Side-chain changes in an antibody Fv directed at a T9SS type A sorting domain

The binder, an antibody Fv, covered a set of strands and adjoining loops on a T9SS type A sorting domain-containing protein from the Bacteroidota/Chlorobiota group. This surface mixed small hydrophobic patches with exposed acidic and basic side chains. All structures and outcomes reported here were computed, and though plausible, they have not been checked by experiment.

Target sequence: MHSPTSAKREAPWTAPEVAEVVVAPNPTNGKTIIRCTAVAVPEAVVDIVDLQGNIVATQRGVTTADKTLEVEFNASDVAAGTYHYRVSADRKQLATGSFTVIK

Starting design: VH: EVKLHQSGAELVNPGASVKISCKAPGYIFIHLNMEWVKQRPGHGLEWIGEIDPENDETNYNEKFKDKATFTADTSSNTAYMQLSSLTSDDSAVYYCAKLSLAYWGQGTTVTVSS VL: DIELTQSPSSMYASLGERVTITCKASQDVRKMLNWFQQKPGKSPKTLIYHADFRMDGVPSRFSGSGSGQDYSLIISSLEFEDMGIYYCLQYYSTPLTFGGGTKLELK

The predicted pose of the binder on its target:
Amino acid sequence: MHSPTSAKREAPWTAPEVAEVVVAPNPTNGKTIIRCTAVAVPEAVVDIVDLQGNIVATQRGVTTADKTLEVEFNASDVAAGTYHYRVSADRKQLATGSFTVIK
Amino acid sequence: EVKLHQSGAELVNPGASVKISCKAPGYIFIHLNMEWVKQRPGHGLEWIGEIDPENDETNYNEKFKDKATFTADTSSNTAYMQLSSLTSDDSAVYYCAKLSLAYWGQGTTVTVSS
Amino acid sequence: DIELTQSPSSMYASLGERVTITCKASQDVRKMLNWFQQKPGKSPKTLIYHADFRMDGVPSRFSGSGSGQDYSLIISSLEFEDMGIYYCLQYYSTPLTFGGGTKLELK
Repeated sequence: MHSPTSAKREAPWTAPEVAEVVVAPNPTNGKTIIRCTAVAVPEAVVDIVDLQGNIVATQRGVTTADKTLEVEFNASDVAAGTYHYRVSADRKQLATGSFTVIK
Repeated sequence: EVKLHQSGAELVNPGASVKISCKAPGYIFIHLNMEWVKQRPGHGLEWIGEIDPENDETNYNEKFKDKATFTADTSSNTAYMQLSSLTSDDSAVYYCAKLSLAYWGQGTTVTVSS
Repeated sequence: DIELTQSPSSMYASLGERVTITCKASQDVRKMLNWFQQKPGKSPKTLIYHADFRMDGVPSRFSGSGSGQDYSLIISSLEFEDMGIYYCLQYYSTPLTFGGGTKLELK
């Protein structure tokens, strides 16, 4: 499927969000798993971002045959508070959300 | 290993057009952009642009918007770049790449005779 | 357009030496920066994806680091096969842009 009329697409677009992202445990004081389902791409990057916008961790995830992508984040070395995850491939944001680190 | 296979070298006359192909594995082709890059001695590497094979959306570097045209064929997992109105400045090695330039094709040399 | 400034533009290094190549971006690229190696007559080979992910099959002596505007490629112990030209590239925003390259020669 292709079209010579790509001008109808006005700006870089974000791919549709994944069907579900679960962070468990949440809240966490140590290891947590960020699990994405219905992932169409073969691999993606998961950035963990603090409220100031700093990337505090980055993980590369590979999508399994059942379209699941999981990454582990170890919260032991970061301050308590709210963090965001951002799942992306290329420049496309596939999913975003938040979770809580407790101490 | 991800392998991108490009069409072979081209020797062409000024003013002509050429069409370069790039085939990728299906699992990486449809959902990720195909990027195109030009490399010449003395000019470094230049991003030409990209196409999203899923919806045919293109994004061209302003420098190349009147030179390059991208298409994609999802039935063959092949993307194409056409270069038009060729001049000696278009003589270069051209690469396709996937996953934001993480996986590169082997390159296609285009030589424009004077 | 985001400008990438590599340093040094060329260098000589001895076998076993630790080599560091830097890439400074004109603005924050949020770790969306790759390193690749190119040998004469060959296509680019990506070493590091997204600032610090070593690609499959890349020797463990290669590593990447950095965030914001400042990034580094490190070869912990130089091998003969590491000679070639090293480039950074950013994919944070279009147009995608490349560093000027660093030629690494044995001596």

Residues were numbered sequentially along each chain, not by an antibody convention. In the starting design, heavy-chain Y27, H31 and L32 lay against the target loop from A40 to P42. Heavy-chain N33 and S100 hydrogen-bonded to target D90, and heavy-chain E50 and D52 formed salt bridges with target R91 and K92, respectively. Light-chain Y49, H50 and F53 gathered around target V45. This design was the first baseline, and each mutant was built on and compared with the baseline current at the time.

Heavy-chain D52G/Y103F gave a large predicted loss. Glycine removed the carboxylate that had paired with target K92, and phenylalanine removed the hydroxyl from a CDR-H3 tyrosine that had hydrogen-bonded to target E43 and R60. The mutant could not be placed reliably on the target. Either polar group may have been needed, but their effects were not separated.

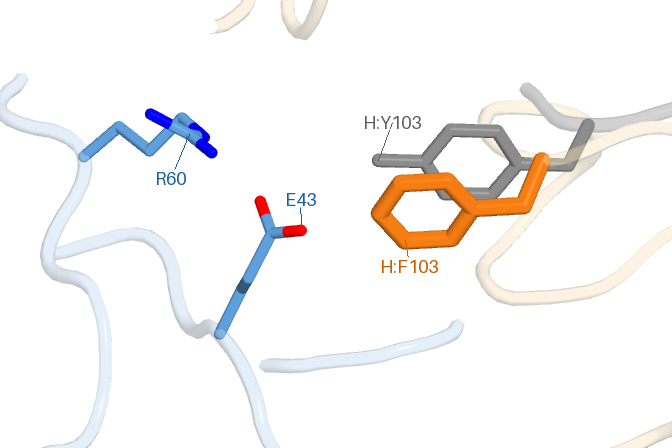
Heavy-chain Y103F is shown with target E43 and R60, with the old side chain in gray, the new one in orange and target residues in blue. These views use one predicted model apiece and draw its polar contacts as dashes; a bond that most other predictions lack is treated as absent in the text.

With heavy-chain E35D/D56L and light-chain L96A, predicted affinity fell sharply. Heavy-chain E35 had sat near the like-charged target D90, and aspartate kept that charge on a shorter side chain. Heavy-chain D56 had made no consistent contact, and light-chain L96 had only grazed target R91. No dependable complex emerged, and these sparse contacts did not explain why.

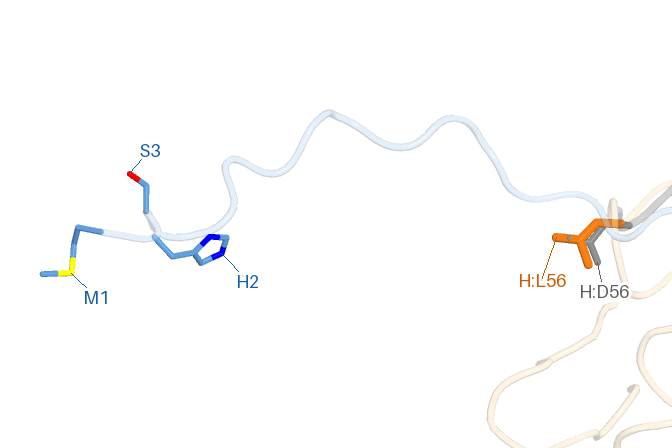
Heavy-chain D56L is shown with target M1, H2 and S3.

Heavy-chain D56Q with light-chain M55Y was far inferior by the score. Neither original residue, in CDR-H2 and CDR-L2 respectively, had touched the target consistently, yet the mutant had no well-defined binding position. An indirect effect on loop shape was possible, although the contacts offered no explanation.

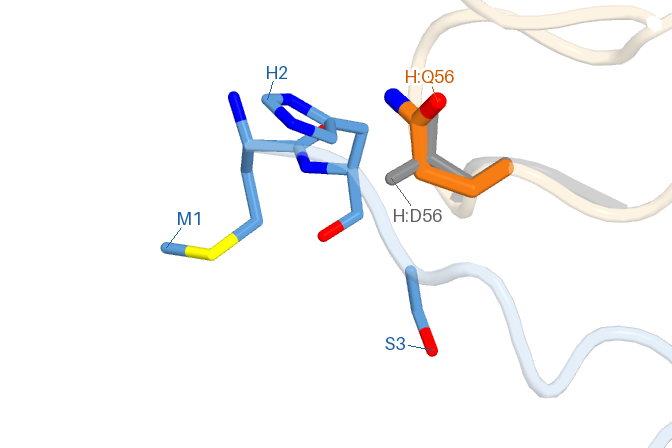
Heavy-chain D56Q is overlaid on the baseline pose with target M1, H2 and S3.

Heavy-chain H31Y with light-chain T94V produced a predicted gain. The CDR-H1 tyrosine rested against target A40, as the histidine had, and the CDR-L3 valine brushed target R91, as the threonine had. A larger ring may have covered the alanine better, or the less polar valine may have suited its surroundings, but neither change was tested alone. Both entered the baseline.

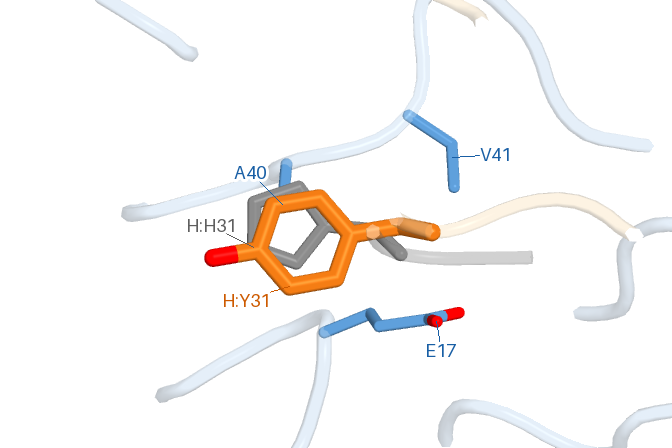
Heavy-chain H31Y is shown with target E17, A40 and V41.

Heavy-chain Y31D/L99K with light-chain Y92G was expected to hurt binding severely. Charged residues replaced the ring on target A40 and the CDR-H3 leucine against target E43, while glycine removed a side chain at the edge of target R91. Lysine might seem a natural partner for the glutamate, but no reliable complex formed in the prediction. Burying new charges may have cost more than any pairing returned.

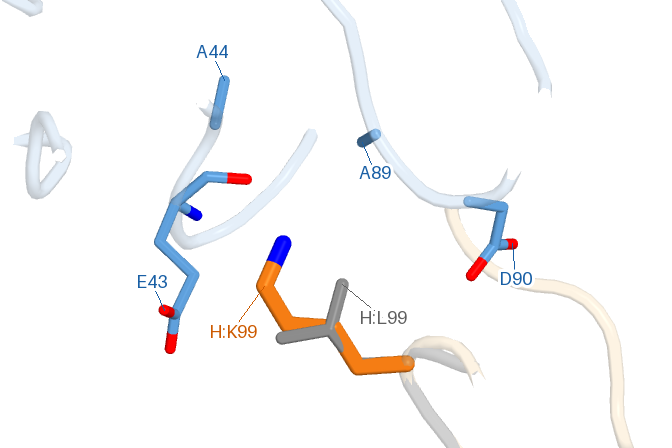
Heavy-chain L99K is overlaid on the baseline pose with target E43, A44, A89 and D90.

For heavy-chain N33Q/D52R, predicted binding was greatly reduced. The asparagine had lain against target D90 and made a backbone hydrogen bond to it, and the aspartate had paired with target K92. The mutant's placement was uncertain. Arginine facing a lysine would turn attraction into repulsion, a plausible cause, though the longer glutamine could also have contributed.

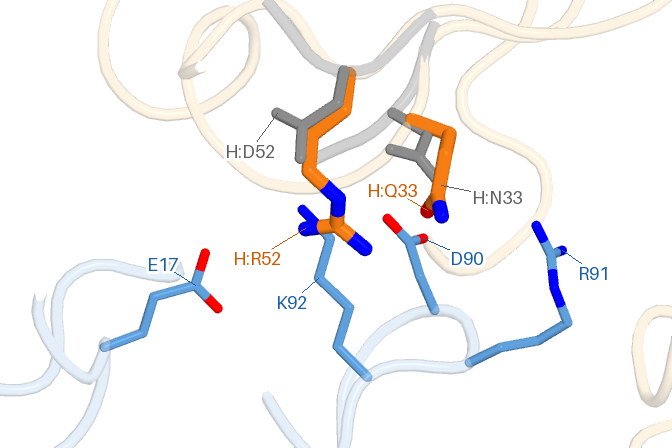
Heavy-chain N33Q/D52R is overlaid on the baseline pose with target E17, D90, R91 and K92.

Heavy-chain S100N alone caused a large predicted loss. This CDR-H3 serine had held target D90 through both backbone and side-chain hydrogen bonds, and the mutant had no trustworthy bound arrangement. Asparagine can also donate hydrogen bonds, so the result suggested that the site depended on the small size and short reach of serine.

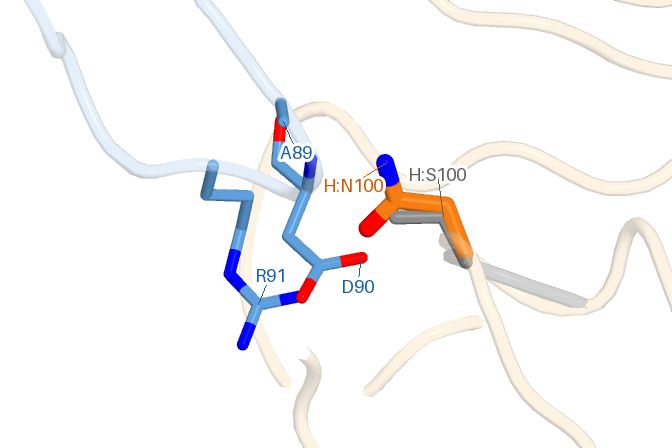
Heavy-chain S100N is overlaid on the baseline pose with target A89, D90 and R91.

Heavy-chain E54Y with light-chain R30Y was inferior by the score. The CDR-H2 tyrosine settled against target A15, whereas the glutamate had only skimmed target T14. In CDR-L1, tyrosine removed a positive charge near target R86 but scarcely reached target I55. Both changes looked harmless or helpful locally, so the contacts did not account for the loss.

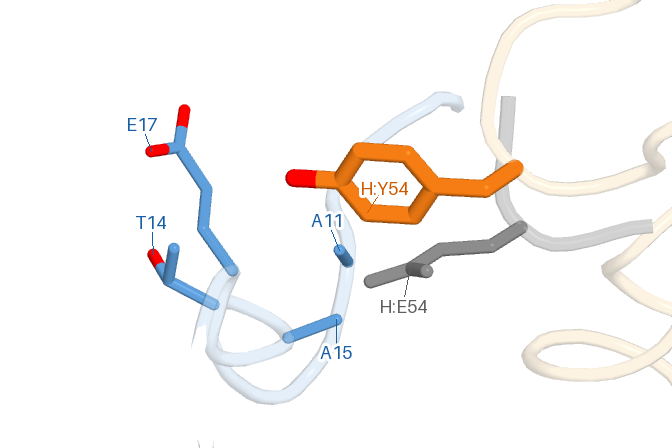
Heavy-chain E54Y is shown with target A11, T14, A15 and E17.

When heavy-chain L32T was combined with light-chain F53K/S93Y, predicted affinity fell steeply. The leucine had fitted against target V41, P42 and D90, and the phenylalanine had spanned target V45, T58, Q59 and R60. The serine had been marginal to target R91. The complex became poorly defined, probably because broad hydrophobic contacts were given up and a lysine was brought near target R60.

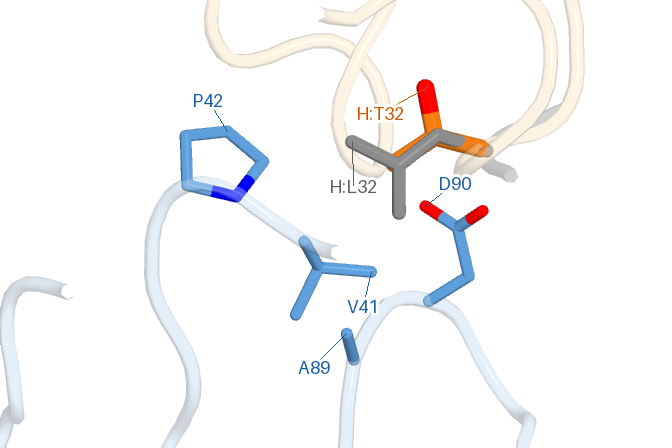
Heavy-chain L32T is overlaid on the baseline pose with target V41, P42, A89 and D90.

Light-chain Y49L was expected to hurt greatly. This framework tyrosine, just before CDR-L2, had pressed on target V45, and with leucine no convincing position was found for the Fv. Hydrophobicity alone was apparently insufficient. The tyrosine ring may have covered the valine better or supported the neighboring loop.

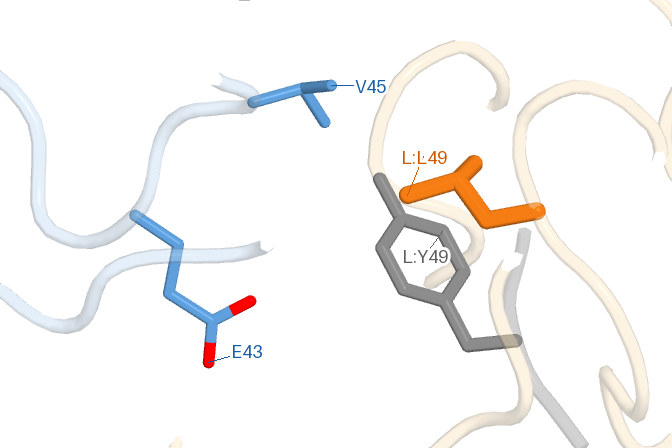
Light-chain Y49L is shown with target E43 and V45.

Light-chain D56S/Y91V left predicted binding much reduced. The CDR-L2 aspartate had made only glancing contact with target R60, as had the CDR-L3 tyrosine with target D90 and R91. Such slight contacts did not explain why the mutant lacked a clear binding mode. Longer-range attraction to the arginine, or structural support from the ring, may have been lost.

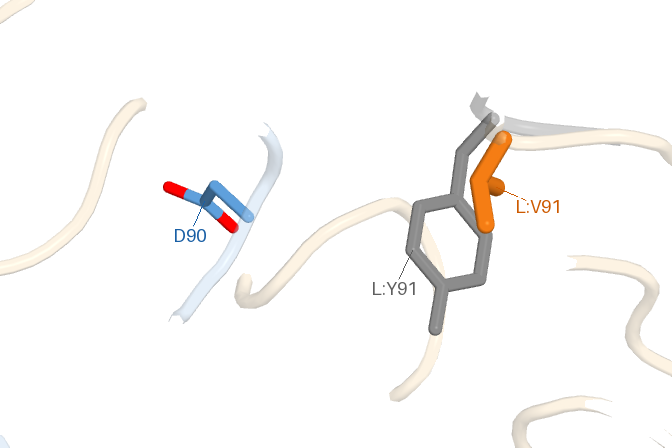
Light-chain Y91V is overlaid on the baseline pose with target D90.

Light-chain F53H/D56K was far inferior to the baseline by the score. A smaller, more polar ring replaced the phenylalanine lying across target V45 and T58 to R60, and a positive charge replaced a negative one on the fringe of target R60. No reliable complex was obtained. Poorer packing and charge repulsion were both reasonable explanations.

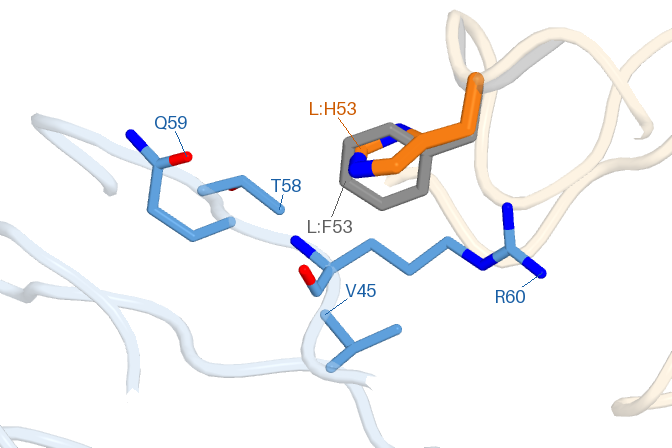
Light-chain F53H is overlaid on the baseline pose with target V45, T58, Q59 and R60.

With heavy-chain N33F, predicted affinity rose. Phenylalanine kept the backbone hydrogen bond and the packing with target D90, and it also reached target K92. The asparagine amide was therefore dispensable, and the ring probably helped by lying along the hydrocarbon part of the lysine. This change was carried into the baseline.

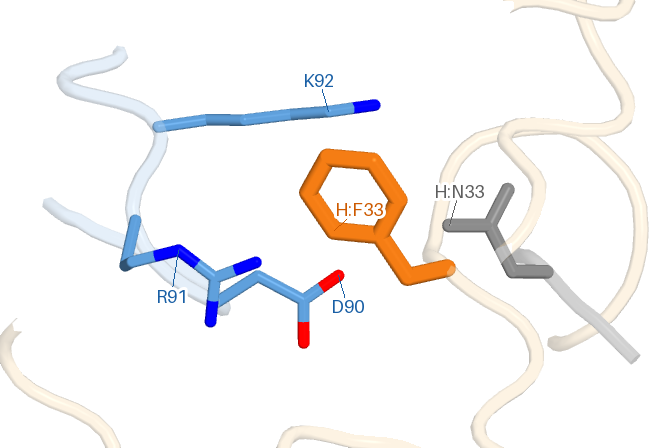
Heavy-chain N33F is shown with target D90, R91 and K92.

Heavy-chain Y27G/E54Y brought a large predicted loss. The CDR-H1 tyrosine had rested on target P42, whereas glycine only grazed target A40. Heavy-chain E54 had lain against target W13 in the current baseline, and its replacement contacted target T14 instead. A new salt bridge from heavy-chain E35 to target R91 did not compensate. Losing the ring on the proline was a likely cause, although heavy-chain E54Y had also been part of an earlier inferior mutant.

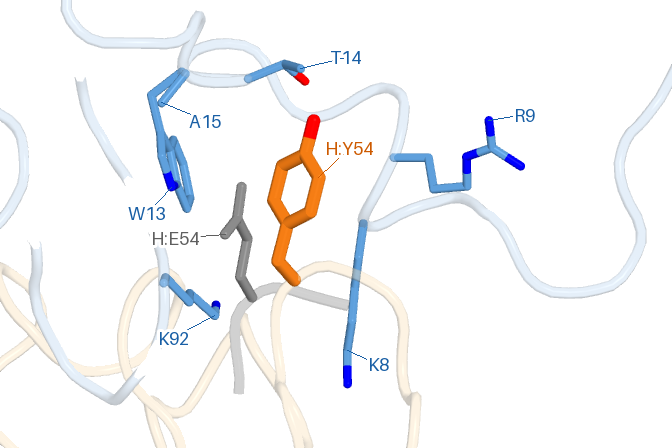
Heavy-chain E54Y is shown with target K8, R9, W13, T14, A15 and K92.

For heavy-chain L99R with light-chain Y91M, predicted binding was strongly reduced. The leucine had abutted target E43, and the tyrosine had lightly touched target D90 and R91. As with lysine at heavy-chain position 99, a basic residue near the glutamate yielded no credible complex. The site may have preferred a compact nonpolar side chain, but neither position was ever changed alone.

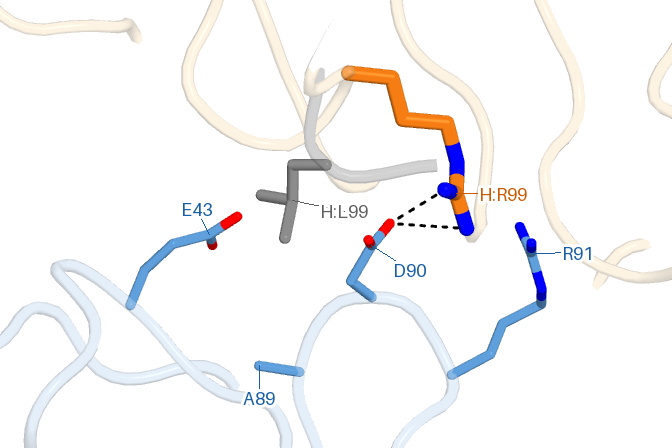
Heavy-chain L99R is shown with target E43, A89, D90 and R91.

Light-chain R30Q left predicted binding essentially unchanged. The arginine had been close to the like-charged target R86, and glutamine hydrogen-bonded to that residue instead. The better local chemistry gave no clear benefit, perhaps because water screened the original repulsion and competed for the new bond. The baseline retained arginine.

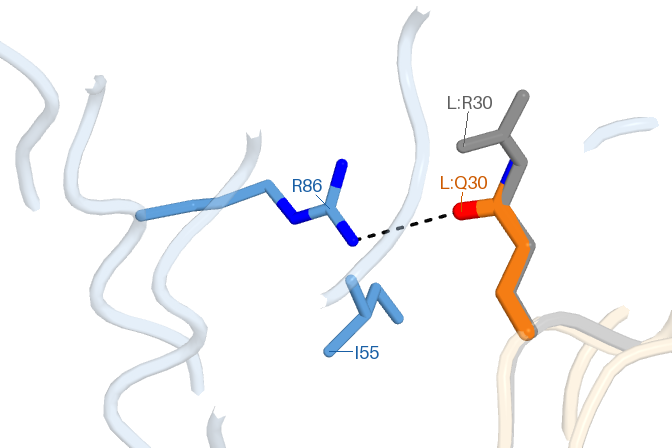
Light-chain R30Q is shown with target I55 and R86, with the baseline overlaid on the mutant pose.

Light-chain R30Q/R54G/Y92W was superior by the score. Glutamine again hydrogen-bonded to target R86 and now also lay against target I55. Glycine and tryptophan, like the residues they replaced, made only faint contact with target R60 and R91, respectively, while heavy-chain E54 lost its contact with target W13. Since the glutamine alone had been neutral, the gain presumably required one or both accompanying changes, though the contacts did not reveal how. All three joined the baseline.

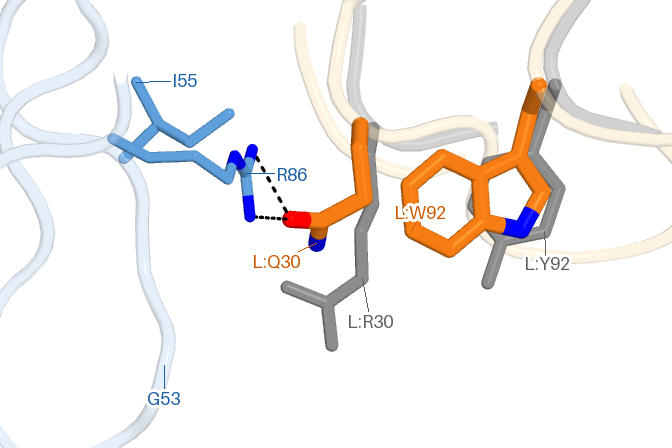
Light-chain R30Q/Y92W is shown with target G53, I55 and R86.

That mutant was the best design overall and was far superior to the starting design by the score. It carried heavy-chain H31Y/N33F and light-chain R30Q/R54G/Y92W/T94V, and its interface was predicted with confidence.

Final design: VH: EVKLHQSGAELVNPGASVKISCKAPGYIFIYLFMEWVKQRPGHGLEWIGEIDPENDETNYNEKFKDKATFTADTSSNTAYMQLSSLTSDDSAVYYCAKLSLAYWGQGTTVTVSS VL: DIELTQSPSSMYASLGERVTITCKASQDVQKMLNWFQQKPGKSPKTLIYHADFGMDGVPSRFSGSGSGQDYSLIISSLEFEDMGIYYCLQYWSVPLTFGGGTKLELK

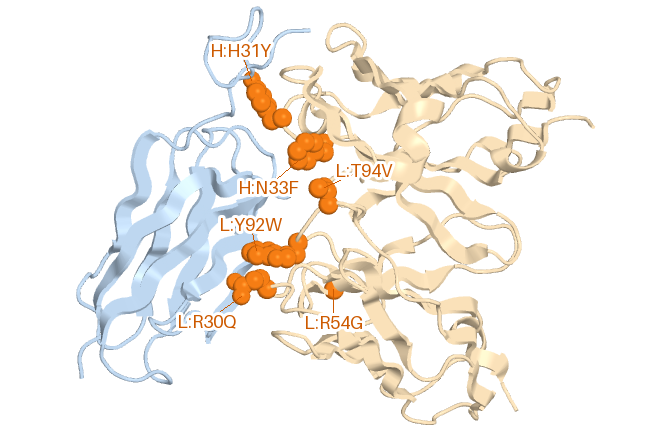
The whole final complex is shown with the target in pale blue, the binder in pale orange and the side chains that differ from the start as orange spheres.

Taken together, the predictions favored a close fit around target D90, R91 and K92. Single changes supported a small serine at heavy-chain position 100 to bond with the aspartate, and a phenylalanine at heavy-chain position 33 to cover both the aspartate and the lysine. Acidic residues matched the target's basic ones in the final design, with heavy-chain E50, D52 and E57 paired to target R91, K92 and R9, respectively.

Elsewhere, the predictions favored aromatic and hydrophobic cover with well-placed polar groups. Heavy-chain Y27, I28, Y31 and L32 enclosed the target loop from A40 to P42. Heavy-chain L99 lay against target E43, and heavy-chain Y103 hydrogen-bonded to target E43 and R60. Light-chain Y49 and H50 covered target V45, light-chain F53 lay across target T58 to R60, and light-chain Q30 offered a neutral partner to target R86. Among these, only light-chain Y49 was shown to matter by an isolated change.

The predictions argued most directly against enlarging heavy-chain S100 or replacing the ring of light-chain Y49 with an aliphatic side chain. With less certainty, because the changes came in groups, they also disfavored removing the acid at heavy-chain position 52 or the hydroxyl at position 103, shrinking heavy-chain Y27 or L32, replacing light-chain Y91, and placing positive charge at heavy-chain position 99 or light-chain positions 53 and 56.